Biochemist: How does the starting minibinder sit on its target, a CopC domain-containing protein?

The target sequence is: MKTATFVRGALAALGFVVIQAAHAHALPKTQEPAANATLSSAPHAVTIDFSEALEPAFSSIAVTDSHGQSVVDGKSAVDTGNRKRMRVALSNLTPGTYTVAWIAVASDGHRTQGHYTFTLK

The 64-residue starting design is: SLTVPEIMEILRKKLWKIAKRIVKEANKYMSSGDDKGAFNFAVYLLMEALLDEIEKRLEKLEKQ

Modelled complex:
């Protein structure tokens, strides 16, 4: 392995990082309920504000209880007046820990996904 | 000459445009929001799978 080959490999890796950083990746900025929150009253919805505008057809929020059962009331939706906001209504919750799983596809087609929990006392 | 990452970015932009067109057209013939959601996600997963397979093949050719 010669020095020129190593340098070329390092430059390719740096180029890849720059290309990735230039893409419009949607990441949560705020969550209501907040990630890891403990609540004393049942929330009526999950709302996530993302860093980038979302493609509604490809983006979603799911919420499940500790047994994997869905607790959403209807489908998640991207707000028509604010394409960075996605919301899903919740059914009547009982005390427990809930997992929010989200899929966000930005306007340039890059997908991000994640999950977090909240607890209702 | 283009690097593999540069080729993949070009292909992603092209396939993303096609995916959006497929979803827009197919959804015209569907009435259920749940069915639309499942179909749209499947189209997206197909795009990702194609891009991943192409990338793997290009990387193998680059090493030969």
């Amino acid at each position: 392995m010669k020095t020129a080959t190593f340098v070329r490999g390092a430059l390719a890796a740096l180029g890849f990082v720059v290309i990735q950083a230039a893409h419009a990746h949607a990441l949560p900025k705020t969550q209501e309920p907040a990630a890891n929150a403990t609540l004393s009253s049942a929330p009526h919805a999950v709302t996530i504000d993302f860093s980038e505008a979302l493609e509604p057809a490809f983006s979603s929020i799911a919420v499940t209880d500790s047994h994997g059962q869905s607790v959403v009331d209807g489908k998640s939706a991207v707000d028509t007046g604010n394409r960075k906001r996605m919301r899903v209504a919740l059914s009547n919750l009982t005390p427990g820990t809930y997992t929010v799983a989200w899929i966000a596809v930005a306007s340039d087609g890059h997908r991000t996904q994640g999950h977090y929990t909240f607890t209702l006392k | 000459s283009l690097t593999v990452p540069e080729i993949m970015e070009i292909l992603r932009k092209k396939l993303w445009k096609i995916a959006k067109r497929i979803v827009k057209e197919a959804n015209k013939y569907m009435s259920s929001g749940d069915d639309k959601g499942a179909f749209n996600f499947a189209v997206y997963l197909l795009m990702e799978a194609l891009l991943d397979e192409i990338e793997k093949r290009l990387e193998k050719l680059e090493k030969q």

Structural biologist: It lays two helices against the target. From helix 1, Glu9 meets target His23, Arg12 meets His110, and Trp16 and Val23 rest against Phe58. From helix 2, Asn40 and Tyr44 also touch Phe58 and hydrogen-bond to the target backbone, while Glu48 forms a salt bridge with target Arg111. All structures and binding effects here are computed rather than measured.

Biochemist: What does W16L do in helix 1?

Structural biologist: Computed binding goes down sharply. Trp16 lies against target Glu55, Phe58, Val105, Asp108 and Gly109 and hydrogen-bonds to the Ser107 backbone. The leucine variant has no reliable placement, perhaps because this design depends on that broad coverage.

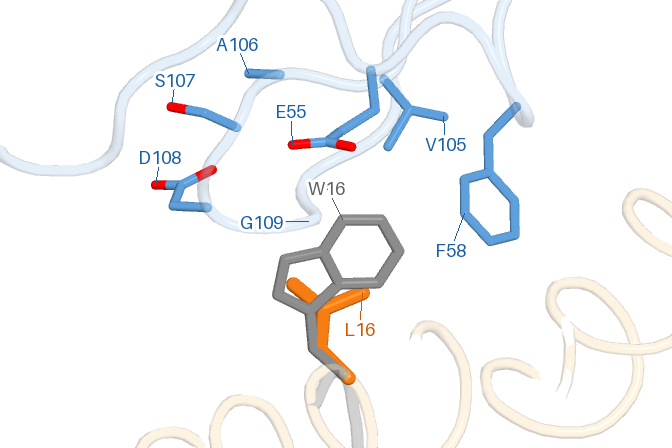
W16L overlaid on the earlier pose near target Glu55, Phe58 and Ser107, with the old side chain gray, the new one orange and target residues blue. Only one of the repeated predictions is pictured each time, with dashes for its possible hydrogen bonds; the discussion ignores those that don't recur across predictions.

Biochemist: And L45D, in helix 2?

Structural biologist: Predicted affinity is much lower. Leu45 has no consistent contact with the target, so the contacts don't explain why this variant fails to dock convincingly.

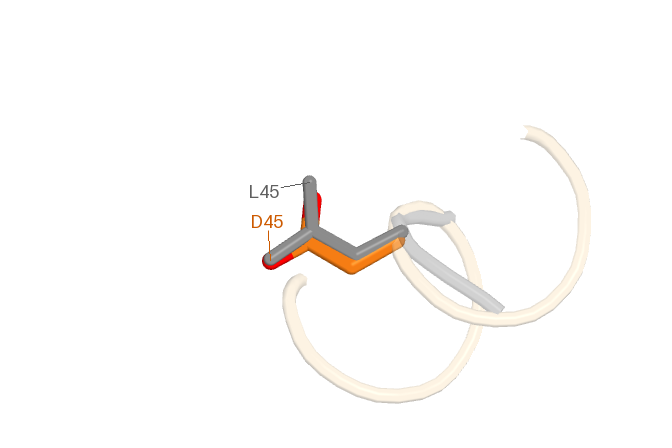
L45D overlaid on the earlier pose, with no target residue close enough to draw.

Biochemist: What about M47Q, on the same helix?

Structural biologist: It is predicted to diminish binding greatly. Met47 only grazes target Gly109, yet glutamine leaves the pose uncertain. A polar group here may disturb the binder's own packing.

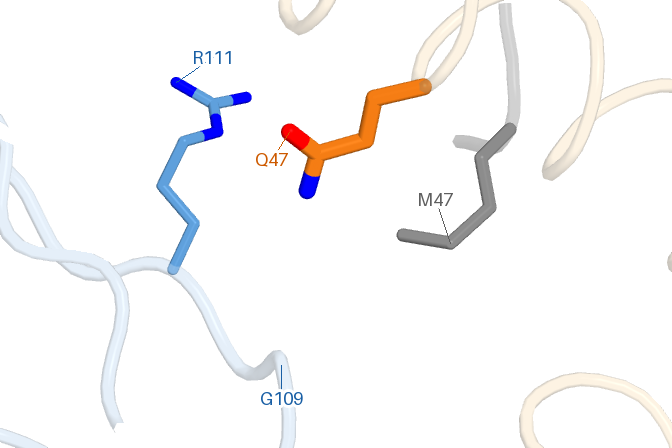
M47Q on the earlier pose, near target Gly109 and Arg111.

Biochemist: How does R12K fare?

Structural biologist: Predicted affinity decreases steeply. Arg12 leans on target His110, and with lysine no dependable pose emerges. The charge is unchanged, which suggests that arginine's flat guanidinium group or its reach matters.

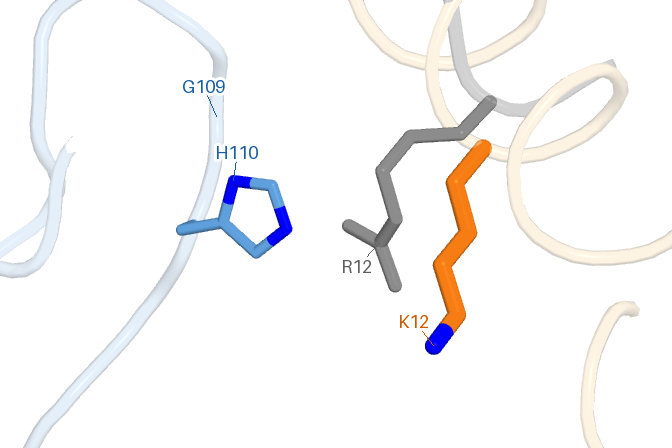
R12K beside target Gly109 and His110.

Biochemist: What happens with E53A, in helix 2?

Structural biologist: Computed binding goes up, and this variant becomes the current lead. Neither Glu53 nor Ala53 keeps contact with the target, so the interface offers no explanation. Alanine's preference for helices might contribute.

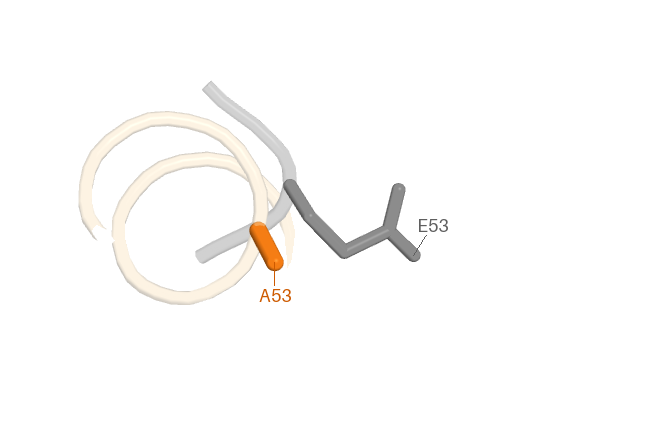
E53A, with no target residue near enough to show.

Biochemist: And adding G37Q to that?

Structural biologist: It is predicted to boost binding, so the current lead now carries E53A+G37Q. Gly37, in helix 2, has no lasting target contact, whereas Gln37 hydrogen-bonds to target Lys75. Its amide is a suitable acceptor for lysine, which plausibly explains the gain.

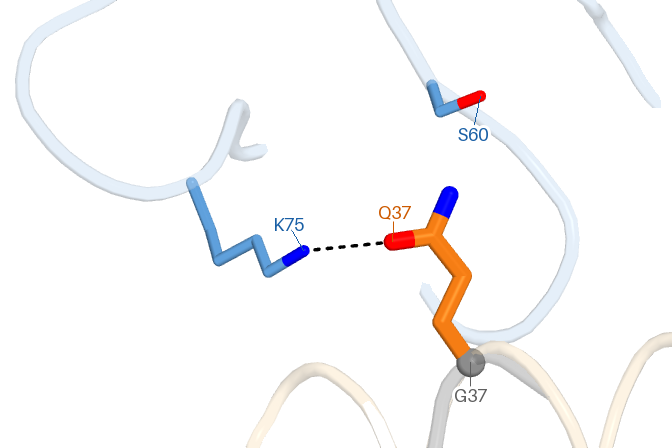
G37Q near target Ser60 and Lys75, with the old binder laid onto the new pose.

Biochemist: What does Y44E do?

Structural biologist: Predicted affinity is far lower. Tyr44 nestles against target Phe58, Val105, Gly109 and Arg111, hydrogen-bonding to the backbone of the latter two. The glutamate variant cannot be placed reliably, probably because a charge replaces a ring on a partly nonpolar surface.

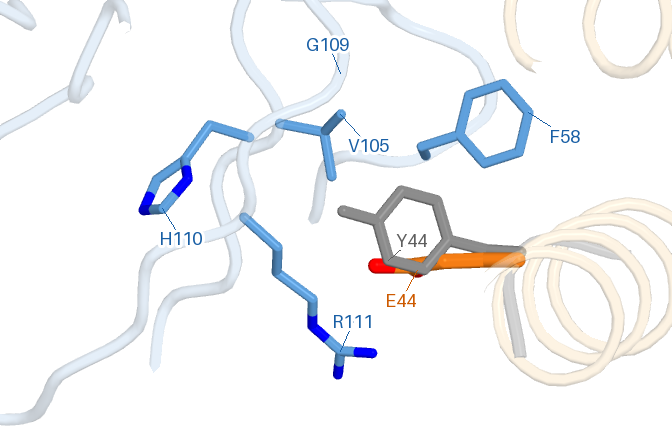
Y44E on the earlier pose, among target Phe58, Val105, Gly109 and Arg111.

Biochemist: And the uncharged version, Y44Q?

Structural biologist: Computed binding again goes down heavily, with no clear pose to replace tyrosine's contacts. Charge alone therefore seems insufficient as an explanation, since both variants lack the ring and its hydroxyl.

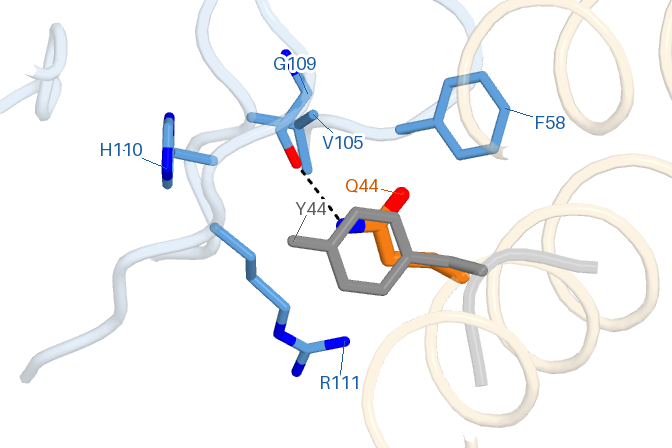
Y44Q among target Phe58, Val105, Gly109 and Arg111.

Biochemist: What about N40F?

Structural biologist: Predicted affinity decreases greatly. Asn40 hydrogen-bonds to the backbone of target Ala57 and touches Phe58. Phenylalanine's side chain is bulkier and cannot make that bond, which may be why the docking becomes uncertain.

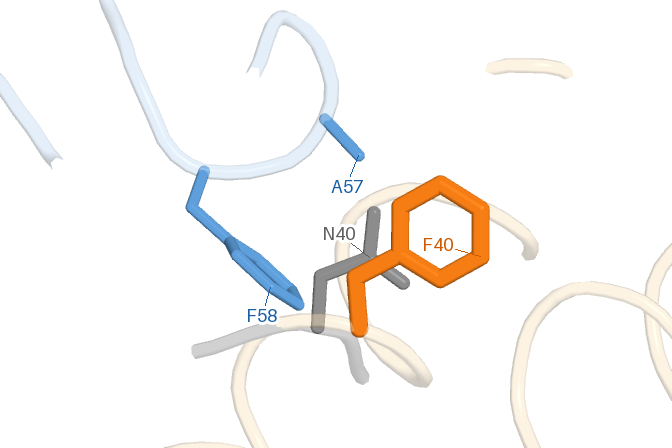
N40F beside target Ala57 and Phe58.

Biochemist: How does W16L fare on top of E53A+G37Q?

Structural biologist: Predicted affinity is much higher, and the change joins the current lead. Leu16 keeps target Glu55, Phe58 and Gly109, giving up Val105, Asp108 and the Ser107 bond. Elsewhere, binder Glu9 gains contact with target His23 and His110, hydrogen-bonding to the latter, while Tyr44 stops packing against Gly109. The smaller side chain may let the binder settle differently. The same change has the opposite outcome in the starting design, so its effect depends on the background.

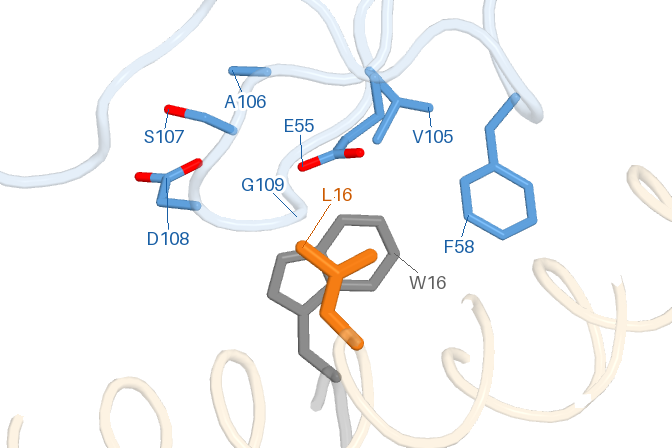
W16L near target Glu55, Phe58, Val105 and Gly109.

Biochemist: What does D34Q do in helix 2?

Structural biologist: It is predicted to diminish binding severely. Asp34 forms a salt bridge with target Lys75, and the neutral amide yields no trustworthy pose, suggesting that the charge pairing matters.

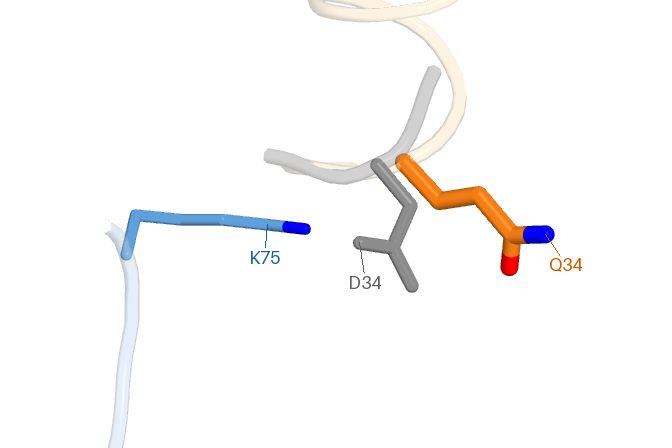
D34Q on the earlier pose, beside target Lys75.

Biochemist: And L16G?

Structural biologist: Computed binding goes down a long way, and the placement is unresolved. Glycine has no side chain to cover target Glu55, Phe58 and Gly109 as leucine does, and it may also loosen helix 1.

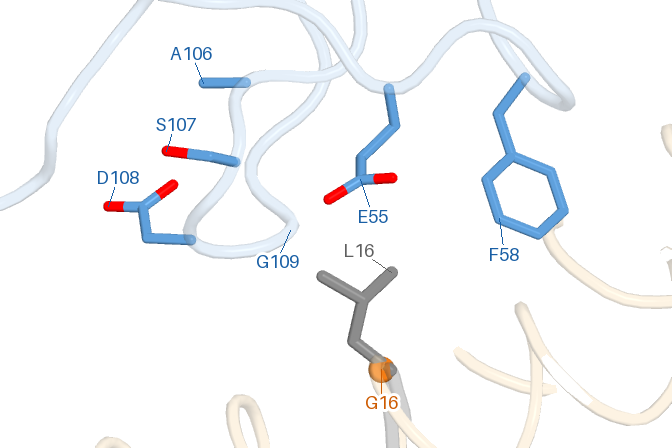
L16G on the earlier pose, near target Glu55, Phe58 and Gly109.

Biochemist: What about G33W, in helix 2?

Structural biologist: Predicted affinity is far lower. Gly33 only brushes target Lys75, while Trp33 packs against it. The added contact doesn't explain the loss, though the ring might interfere with that lysine's polar partners.

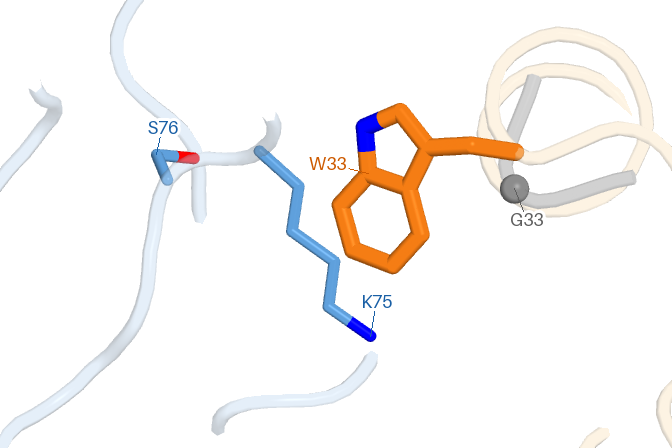
G33W beside target Lys75 and Ser76.

Biochemist: How does Y44N turn out?

Structural biologist: Predicted affinity decreases sharply. Asn44 still touches target Phe58 and hydrogen-bonds to Arg111, but loses tyrosine's packing against Val105 and Arg111 and its backbone bonds. Like glutamate and glutamine, it seems unable to span this patch.

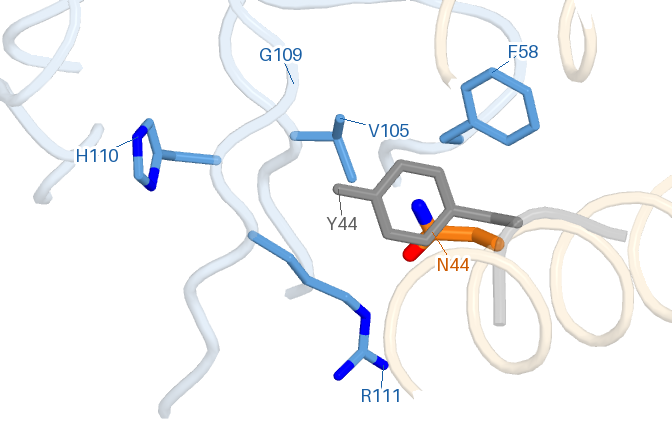
Y44N among target Phe58, Val105, Gly109 and Arg111.

Biochemist: And N40M?

Structural biologist: Computed binding goes down steeply, with no settled pose. Methionine is more flexible than phenylalanine, but it too lacks the amide that bonds to target Ala57, pointing to a need for a compact polar group.

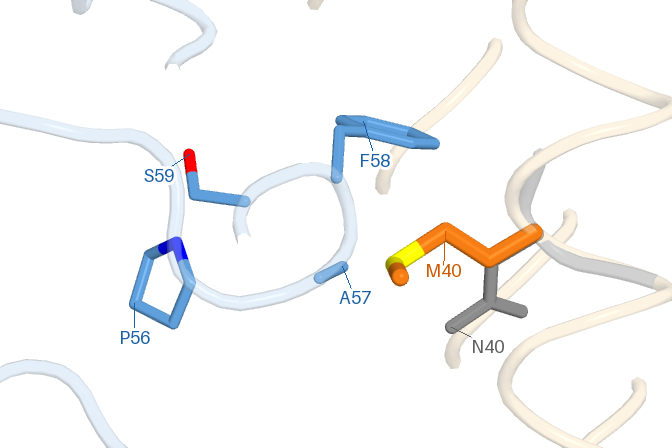
N40M on the earlier pose, near target Ala57 and Phe58.

Biochemist: What does V23H do?

Structural biologist: It is predicted to diminish binding greatly. Val23 makes a nonpolar contact with target Phe58, and the histidine variant finds no convincing fit. A larger, more polar ring probably suits that spot poorly.

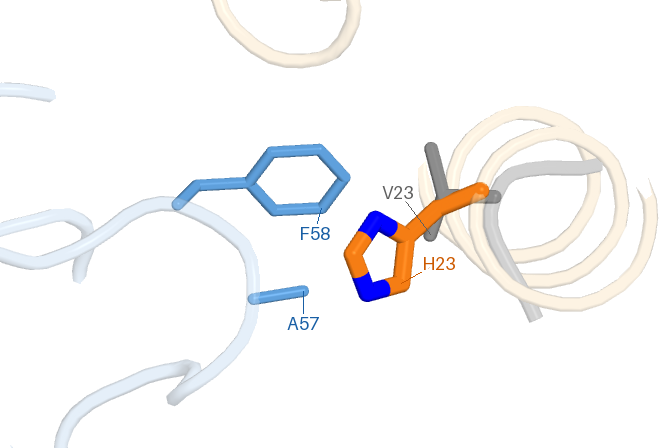
V23H beside target Ala57 and Phe58.

Biochemist: How does L45D fare in the current lead?

Structural biologist: Predicted affinity increases, and the change is kept. Leu45 only skims target Arg111, whereas Asp45 forms a salt bridge with it. Binder Phe41 leaves Arg111 and gains contact with target Phe58, Ser59 and Ser60. Given this change's large predicted loss in the starting design, the salt bridge may pay off only once the other changes position the binder for it.

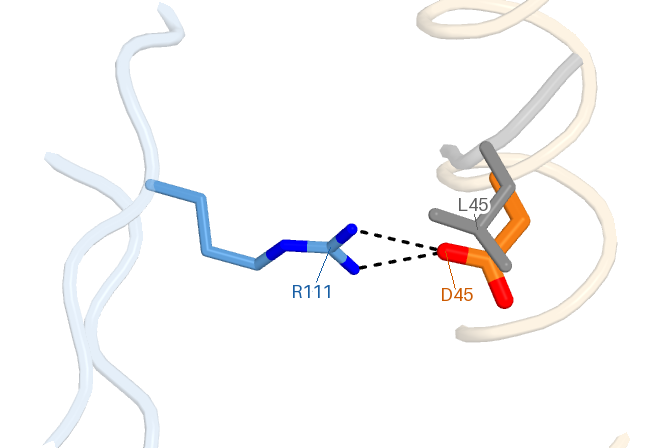
L45D beside target Arg111.

Biochemist: Which design comes out best overall?

Structural biologist: The one carrying W16L+G37Q+L45D+E53A, with a confidently modelled interface and much higher predicted affinity than the start.

Its sequence is: SLTVPEIMEILRKKLLKIAKRIVKEANKYMSSGDDKQAFNFAVYDLMEALLDAIEKRLEKLEKQ

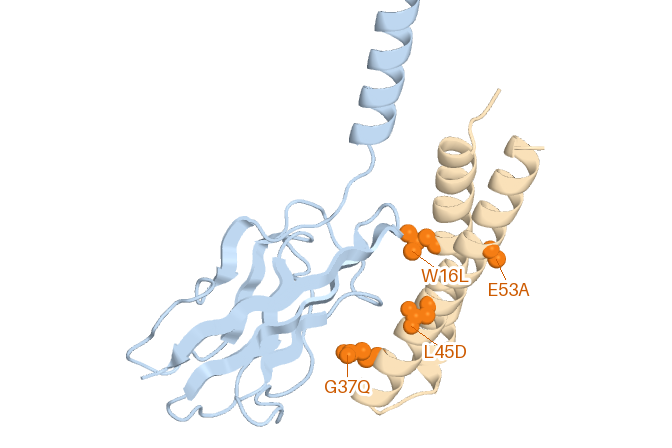
The whole final complex, with the target pale blue, the binder pale orange and the side chains that differ from the start as orange spheres.

Biochemist: So what does this target want from a binder?

Structural biologist: The predictions favor nonpolar packing around target Phe58, supplied by binder Leu16, Val23, Phe41 and Tyr44. They also favor side chains that bond to the target backbone: the compact amide of Asn40 to Ala57, Tyr44 to Gly109 and Arg111, and Arg12 to Gly109. Arg12 and Glu9 both lie against target His110. Around these sit complementary charges, with binder Lys20, Asp34 and Asp45 pairing with target Glu55, Lys75 and Arg111, respectively.

Gln37 and Ala53 are favored too, although neither is among the final design's main contacts, and Leu16 and Asp45 help only in variants that already carry both. The predictions argue against replacing binder Tyr44 with a smaller polar residue, making Asn40 hydrophobic or neutralizing Asp34. They also disfavor lysine at position 12, glycine at 16, histidine at 23, tryptophan at 33 and glutamine at 47.